A nanobody against an archaeal winged helix DNA-binding protein

The target was a winged helix DNA-binding protein from a Nitrososphaerota archaeon: MSKQKYRSEIGIVLDILNLLESGGQDGVIISAISRTANESYNSVNQRCQKLVKGGLITHERNSKNCRYAITEKGIKFAAVLRQFADTVKLLDIRY

The starting nanobody, numbered sequentially along its chain, was: QVQLQESGGGLVQAGGSLRLSCAASGNEFDLFIMGWYRQAPGKEREFVAAISWDGLTPYADSVKGRFTISRDNAKNTVYLQMNSLKPEDTAVYYCASGLEDYWGQGTQVTVSS

The two are predicted to dock like this:
């Protein structure tokens, strides 16, 4: 049974940051990020560049492949996004 | 670094309206989620409303239908339109970013009977 995925900007960014948390210090290659985010390579690359500029992830300069790793700021930001996303889902319940 | 400055508080009669503003500066991810909180005398600070950069707006049940949060991303400014004010809304209202990482100094709202 497939799990339904939240596809807002919040959901996409959260999916990327969750993946990078699981990748640890070794980081995650951009092709895996592209598959997880279900976005084109160009779209994911642009998004990752913004996340680097924001200090949420780092580009791994010594990697033979394009890899990104999450920072401490990124981990905290992902936790805030999870809390916010849960609040929004609760409020989407109609009354 | 994030800087937040609230304005627009004051004294108003019950049933009246006020509009609070929060002028903000910071990186887009530091300002990604902005919110309003309030603290009445002798009570803990409580959540009022929040807004994401792409327009999702959760509200506390006590203000839903009466308060509206909005933002102007070009000005990095967040607004709280408060209608049908009650004496129970009397508090210092705080603007916050990152769901509590950064706070303004607060603006007093007083609603008289």
């Amino acid at each position: 049974m497939s799990k339904q995925k939240y596809r807002s900007e919040i959901g996409i960014v959260l999916d990327i940051l969750n993946l990078l948390e699981s990748g640890g210090q070794d980081g995650v290659i951009i092709s895996a990020i592209s598959r997880t985010a279900n976005e084109s390579y160009n779209s994911v690359n642009q998004r990752c560049q913004k996340l680097v500029k924001g200090g949420l992830i780092t580009h791994e300069r010594n990697s033979k492949n394009c890899r990104y790793a999450i920072t401490e700021k990124g981990i905290k930001f992902a936790a805030v996004l999870r809390q916010f996303a849960d609040t929004v889902k609760l409020l989407d319940i109609r009354y | 670094q994030v800087q937040l400055q609230e304005s627009g508080g004051g004294l108003v009669q019950a049933g009246g309206s006020l509009r609070l503003s929060c002028a903000a500066s910071g990186n887009e991810f530091d300002l990604f989620i902005m919110g309003w909180y309030r603290q009445a005398p002798g009570k803990e600070r409580e959540f009022v409303a929040a807004i994401s950069w792409d327009g999702l707006t959760p509200y506390a049940d006590s203000v839903k239908g009466r308060f509206t949060i909005s933002r102007d991303n070009a000005k990095n400014t967040v607004y709280l339109q408060m209608n049908s004010l009650k004496p129970e809304d009397t508090a210092v209202y705080y603007c916050a970013s990152g769901l509590e990482d950064y706070w303004g100094q607060g603006t007093q709202v007083t609603v008289s009977s």

All structures and binding outcomes here were computed, and none was tested by experiment.

Step 1. Incorporating G98I was predicted to reduce affinity sharply relative to the starting design, our first reference. G98, in the binder's CDR3, only grazed target V80, and with isoleucine there the complex could not be modelled reliably. The branched side chain may have lacked room, or the loop may have needed glycine's backbone freedom.

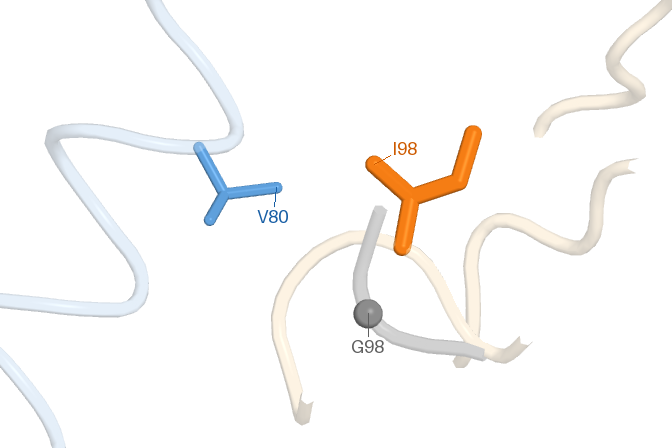
G98I overlaid on the reference pose near target V80, with the old side chain gray, the new one orange and target residues blue. The close-ups each come from a single predicted structure, whose polar contacts are dashed; the text counts only contacts that most of the models share.

Step 2. Predicted binding after F29A+Y59W was much weaker, with no dependable pose. F29 in CDR1 had lain against target K50, L51, G54, L56 and F77, whereas Y59 in CDR2 merely brushed target L91. Removing the well-packed phenyl ring was the likelier cause, although the edits were not separated.

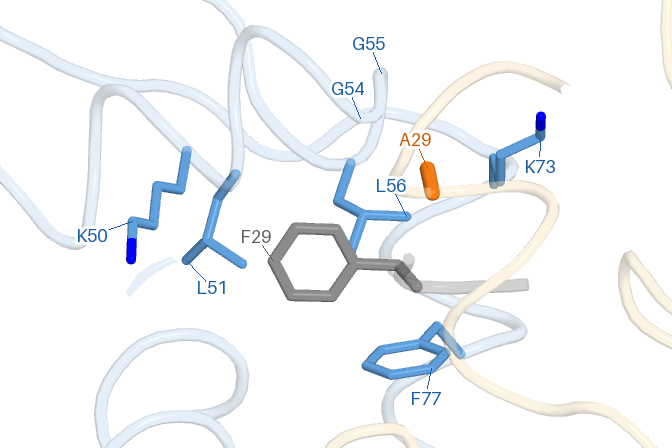
F29A among target K50, L51, G54, L56 and F77.

Step 3. The F29V+Y59F variant was modelled as a far weaker binder than the reference and again had no reliable pose. Binder position 59 lost only a hydroxyl, which pointed further toward position 29. Valine is hydrophobic but probably too short to cover the same surface as phenylalanine.

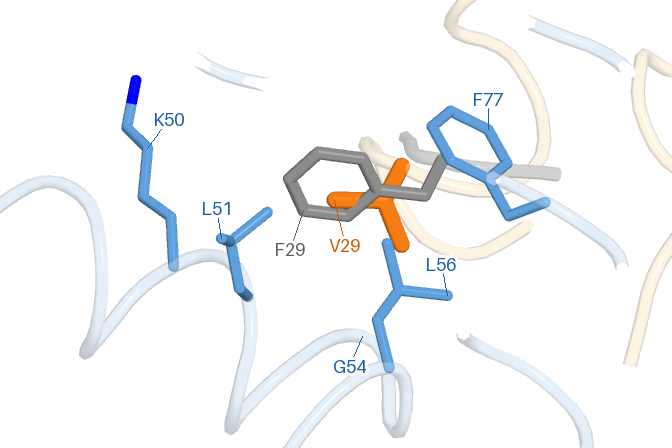
F29V beside target K50, L51, G54, L56 and F77.

Step 4. My reading of the prediction was that W53I+L56I+P58L+D101M strengthened binding, and this variant became the reference. In CDR2, neither W53 nor I53 made a steady contact. Binder residue 56 moved from target I10 and F84 to F84, V88 and L90, while residue 58 kept target T87 and V88 but lost F84 and L91. In CDR3, D101 had just reached target K76, whereas M101 packed against V80. Binder F32 also picked up target V13. The new nonpolar contacts plausibly helped, but no single edit could take the credit.

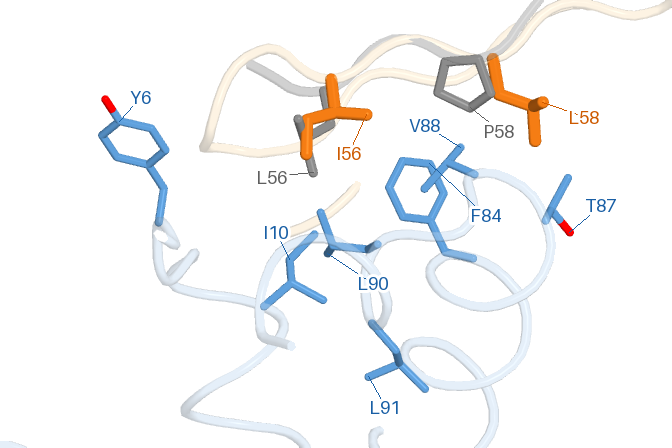
L56I+P58L with target I10, F84, T87, V88, L90 and L91.

Step 5. With E28I+M101L, the binder appeared in the model to hold the target far less tightly, and its placement became uncertain. E28 in CDR1 had only skimmed target K50, and M101 had rested on target V80. Losing an acid near a lysine, or exchanging flexible methionine for branched leucine, might have mattered, but these modest contacts did not explain so large a drop.

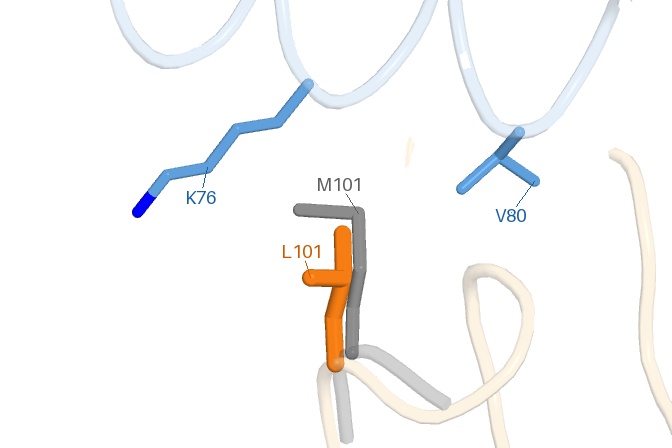
M101L overlaid on the reference pose beside target K76 and V80.

Step 6. Swapping in F32W+L58P left the nanobody a stronger predicted binder, and both edits were carried forward. W32 in CDR1 met the same target residues as F32, namely E9, I10, V13 and F77, with a larger ring. The restored P58 gave up target T87, kept V88 and regained F84 and L91. Elsewhere, binder F29 gained target G54 and binder L99 gained F84, while binder I33 lost L81. Fuller packing at either edited site could have accounted for the gain.

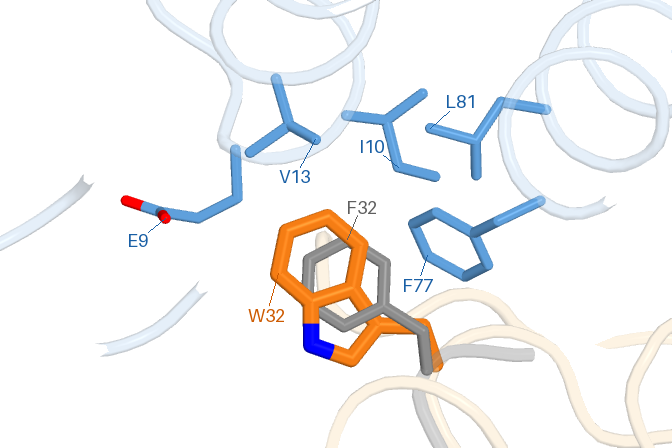
F32W against target E9, I10, V13, F77 and L81.

Step 7. Incorporating N27S+I33P+D54E+I56V was predicted to cut affinity severely, leaving no trustworthy pose. Binder N27 had been peripheral, but I33 had packed on target F84, and I56 on F84 and V88. Binder D54 had sat against target S8 and E9 and hydrogen-bonded to the backbone of E9 and I10. A longer acid could have upset that geometry, while proline and valine could have thinned the packing around F84.

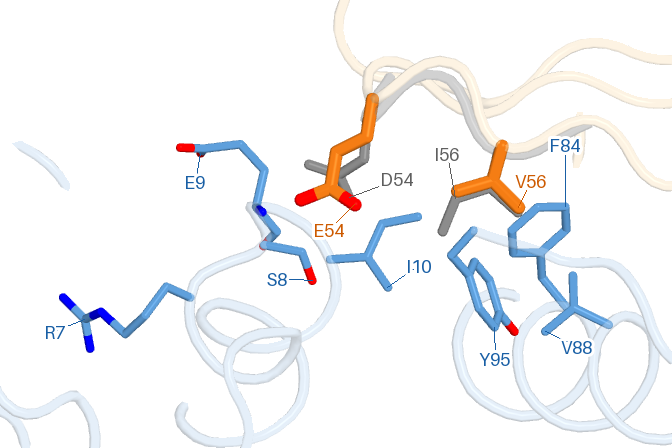
D54E+I56V overlaid on the reference pose near target S8, E9, I10, F84 and V88.

Step 8. Computed binding after N27D+S52T was weaker, despite new contacts at both sites. Binder N27 had lightly touched target K53, G54 and K73, and D27 formed a salt bridge with K73. T52 in CDR2 added target I10 to the F84 contact that serine had made. However, binder I56 and P58 both lost target V88, suggesting that CDR2 had shifted at a cost the additions did not repay.

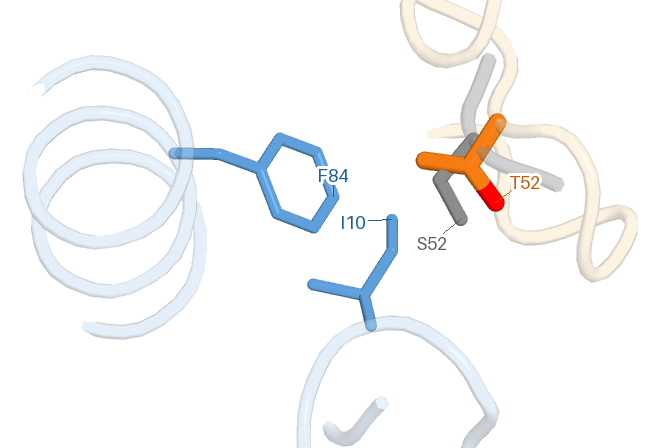
S52T beside target I10 and F84.

Step 9. The F29V+L99P variant was predicted to be a much weaker binder than the reference. Binder V29 kept target K50, G54 and L56 but no longer reached L51 or F77. In CDR3, L99 had spanned target V80, Q83 and F84, whereas proline retained only V80. Binder E28 and W32 both gained contact with target K50, E28 through a salt bridge, but this apparently could not replace the lost hydrophobic packing.

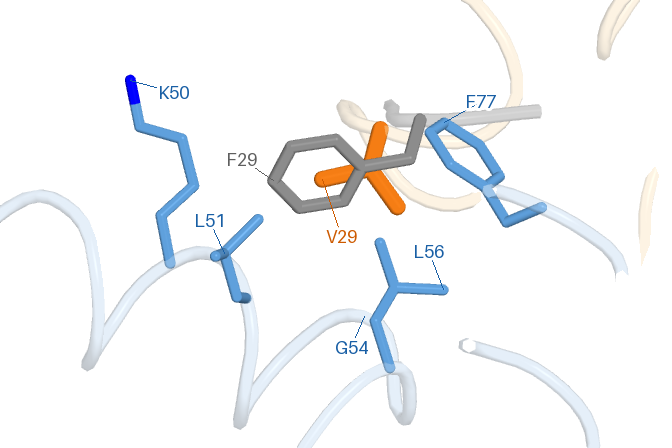
F29V with target K50, L51, G54, L56 and F77.

Step 10. Going by the model, Y59S+G98N weakened binding greatly, and no pose was convincing. Binder Y59 and G98 had made only glancing contacts, with target L91 and V80 respectively, so lost packing explained little. As in step 1, position 98 may not have tolerated a side chain, though removing the tyrosine ring could also have contributed.

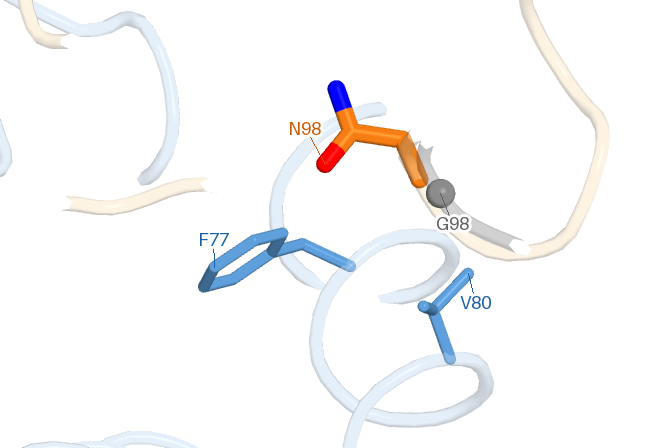
G98N overlaid on the reference pose near target F77 and V80.

Step 11. With G98L alone, the binder appeared to bind far less tightly in the prediction and had no well-defined position. Leucine might have extended glycine's slight contact with target V80. Its resemblance in outcome to isoleucine suggested that the trouble went beyond branching next to the backbone.

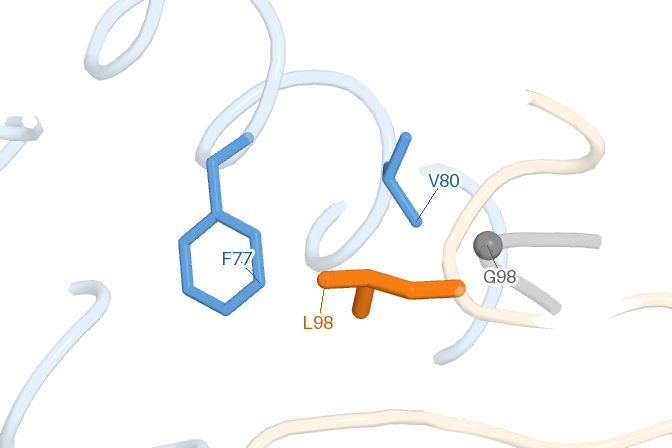
G98L overlaid on the reference pose beside target F77 and V80.

Step 12. Swapping in S52R+L99A left a much weaker predicted binder that could not be placed with confidence. Binder S52 had sat against target F84, an awkward place for a long, charged arginine. Alanine also removed most of the L99 side chain that had covered target V80, Q83 and F84. Either change might have been enough.

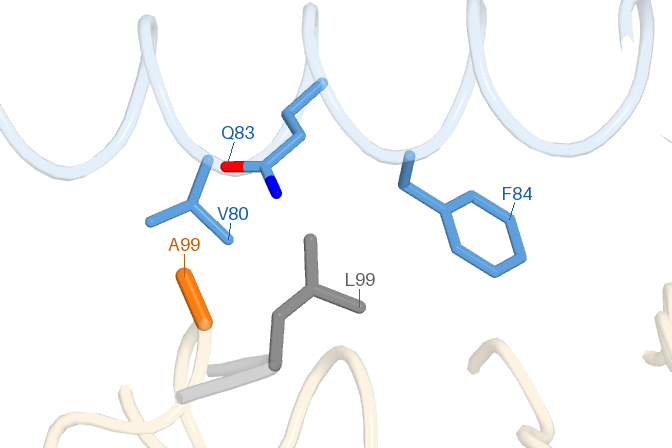
L99A overlaid on the reference pose near target V80, Q83 and F84.

Step 13. Incorporating W32L was predicted to reduce affinity. Binder W32 had bridged target E9, I10, V13 and F77, but leucine held only F77. Binder F29 also lost target G54, while binder I53 gained E9. This single edit suggested that the site needed the breadth of an aromatic ring, beyond simple hydrophobicity.

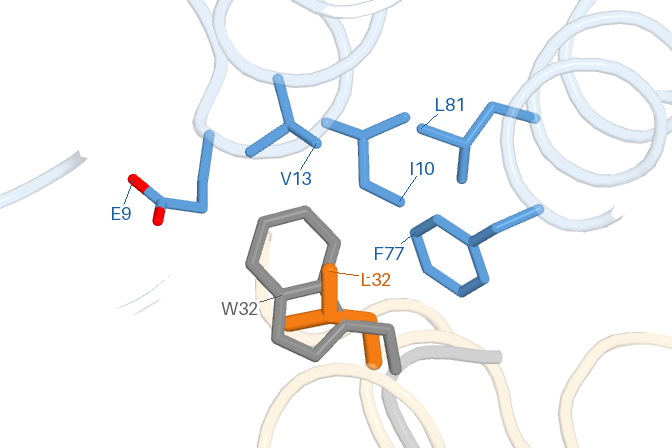
W32L among target E9, I10, V13, F77 and L81.

Step 14. Modelled binding after D30W was stronger, and this variant became the reference. D30 in CDR1 had formed a salt bridge with target K73, whereas tryptophan packed against K76, F77 and V80. Binder N27 also gained a hydrogen bond to the backbone of target G54. Covering this largely nonpolar helical surface was probably worth more than an ion pair that had to compete with water.

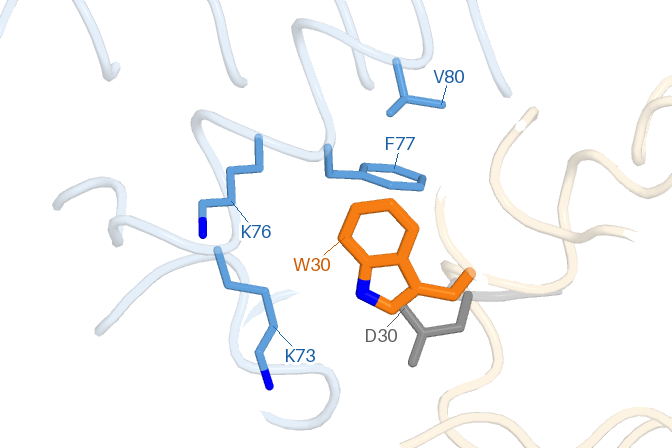
D30W with target K73, K76, F77 and V80.

Step 15. The F29L+I53M+D54E+G98S variant was computed to bind far more weakly than the reference. Binder L29 kept the phenylalanine's contacts except target G54, and residue 53 moved from target I10 to E9. Binder E54 still touched target S8 and hydrogen-bonded to the E9 backbone, but lost the packing on E9 and the bond to I10. Binder S98 packed on target V80 as binder W30 lost it, hinting at crowding there. Binder P58 gained target T87, but framework residues F47 and K64 both let go of target L91. The losses were too scattered to assign to one edit.

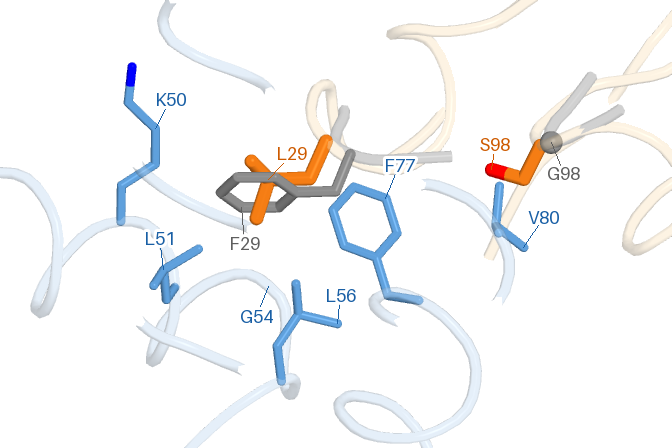
F29L+G98S with target K50, L51, G54, L56, F77 and V80.

Step 16. My reading of the model was that G98K weakened binding drastically, with no credible pose. Lysine put length and charge where binder G98 had barely met target V80. Nonpolar, polar and charged replacements had now all appeared in much poorer variants, consistent with a need for glycine's small size or flexibility.

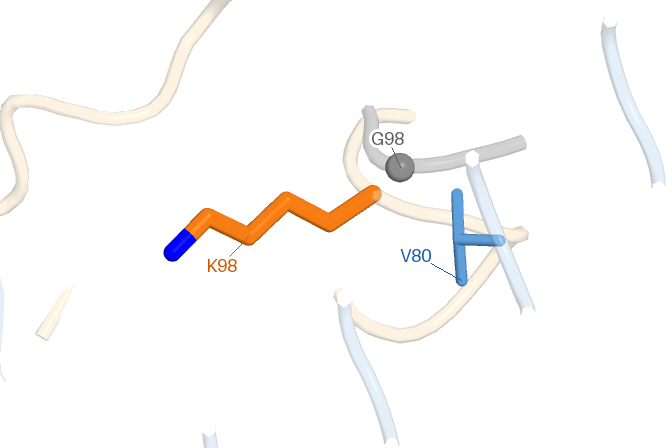
G98K overlaid on the reference pose next to target V80.

Step 17. With L99N, the binder was predicted to bind much less tightly, and the complex was poorly defined. Asparagine is close to leucine in size, but its polar amide was presumably a poor partner for the surface formed by target V80, Q83 and F84.

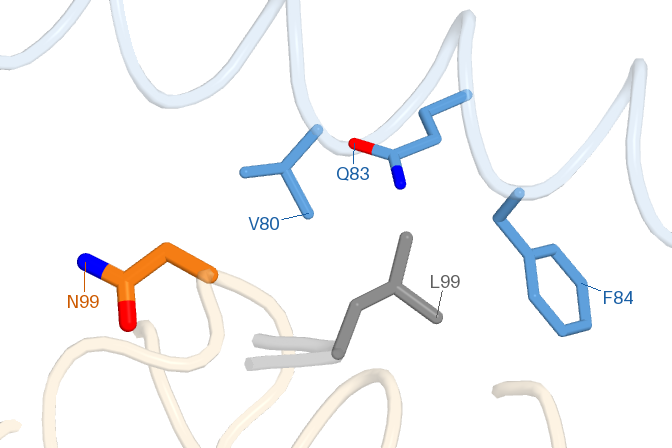
L99N overlaid on the reference pose facing target V80, Q83 and F84.

Step 18. Swapping in L99S left the nanobody a far weaker predicted binder, again without a reliable pose. Serine is both short and polar, so it probably could not replace leucine's packing on target V80, Q83 and F84.

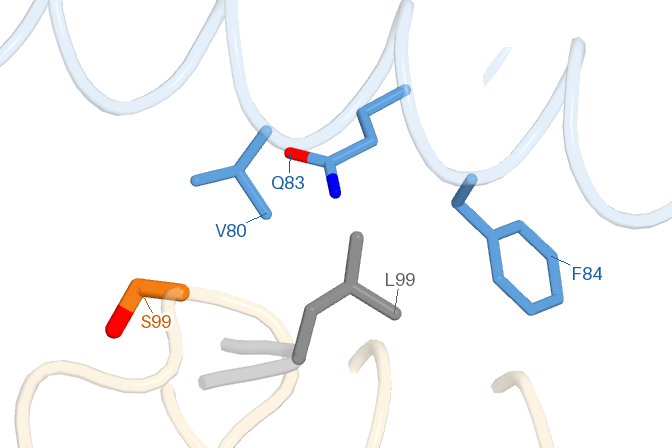
L99S overlaid on the reference pose alongside target V80, Q83 and F84.

Step 19. Incorporating D54Y+L99F was predicted to lower affinity steeply, and no dependable pose emerged. Tyrosine removed the binder carboxylate that had probably accepted the hydrogen bonds from the backbone of target E9 and I10. Phenylalanine kept binder position 99 hydrophobic but may have been too bulky against target V80, Q83 and F84. The two effects could not be separated.

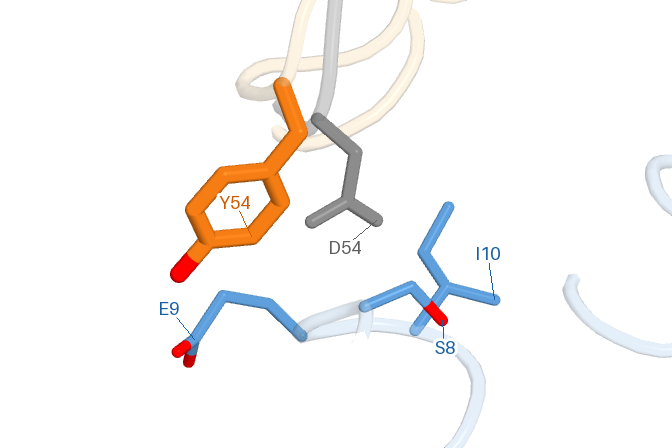
D54Y overlaid on the reference pose near target S8, E9 and I10.

The best design overall came from step 14. It carried D30W+F32W+W53I+L56I+D101M, had a confidently modelled interface and was predicted to bind far better than the start: QVQLQESGGGLVQAGGSLRLSCAASGNEFWLWIMGWYRQAPGKEREFVAAISIDGITPYADSVKGRFTISRDNAKNTVYLQMNSLKPEDTAVYYCASGLEMYWGQGTQVTVSS

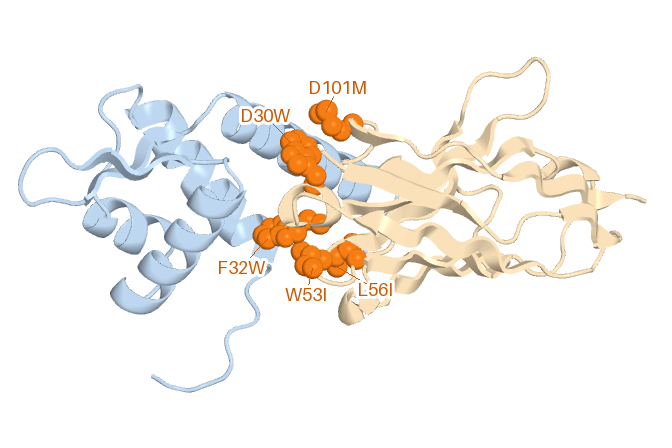
The whole final complex, with the target pale blue, the binder pale orange and side chains that differ from the start shown as orange spheres.

For this target, the predictions favored broad hydrophobic coverage of its helices. In CDR1, that meant aromatic rings around target F77: F29 reaching toward target K50, L51, G54 and L56, W30 over K76 and V80, and W32 across E9, I10 and V13. Around target F84 they favored smaller side chains, with binder I33 and S52 beside it, I56 and P58 extending to V88 and, for proline, L91, and L99 linking it to V80 and Q83. The evidence was most direct for binder positions 30, 32, 98 and 99, which were edited alone.

The favored polar contacts mostly involved the target's backbone: binder D54 to E9 and I10, N27 to G54, and K64 to L91. Binder Q1 also hydrogen-bonded to target K73. The predictions argued against replacing binder G98, shrinking the rings at 29 or 32, putting small or polar residues at 99, and lengthening D54, although the edits at 29 and 54 always came with others. They also gave no reason to trade hydrophobic packing for salt bridges to the target's lysines.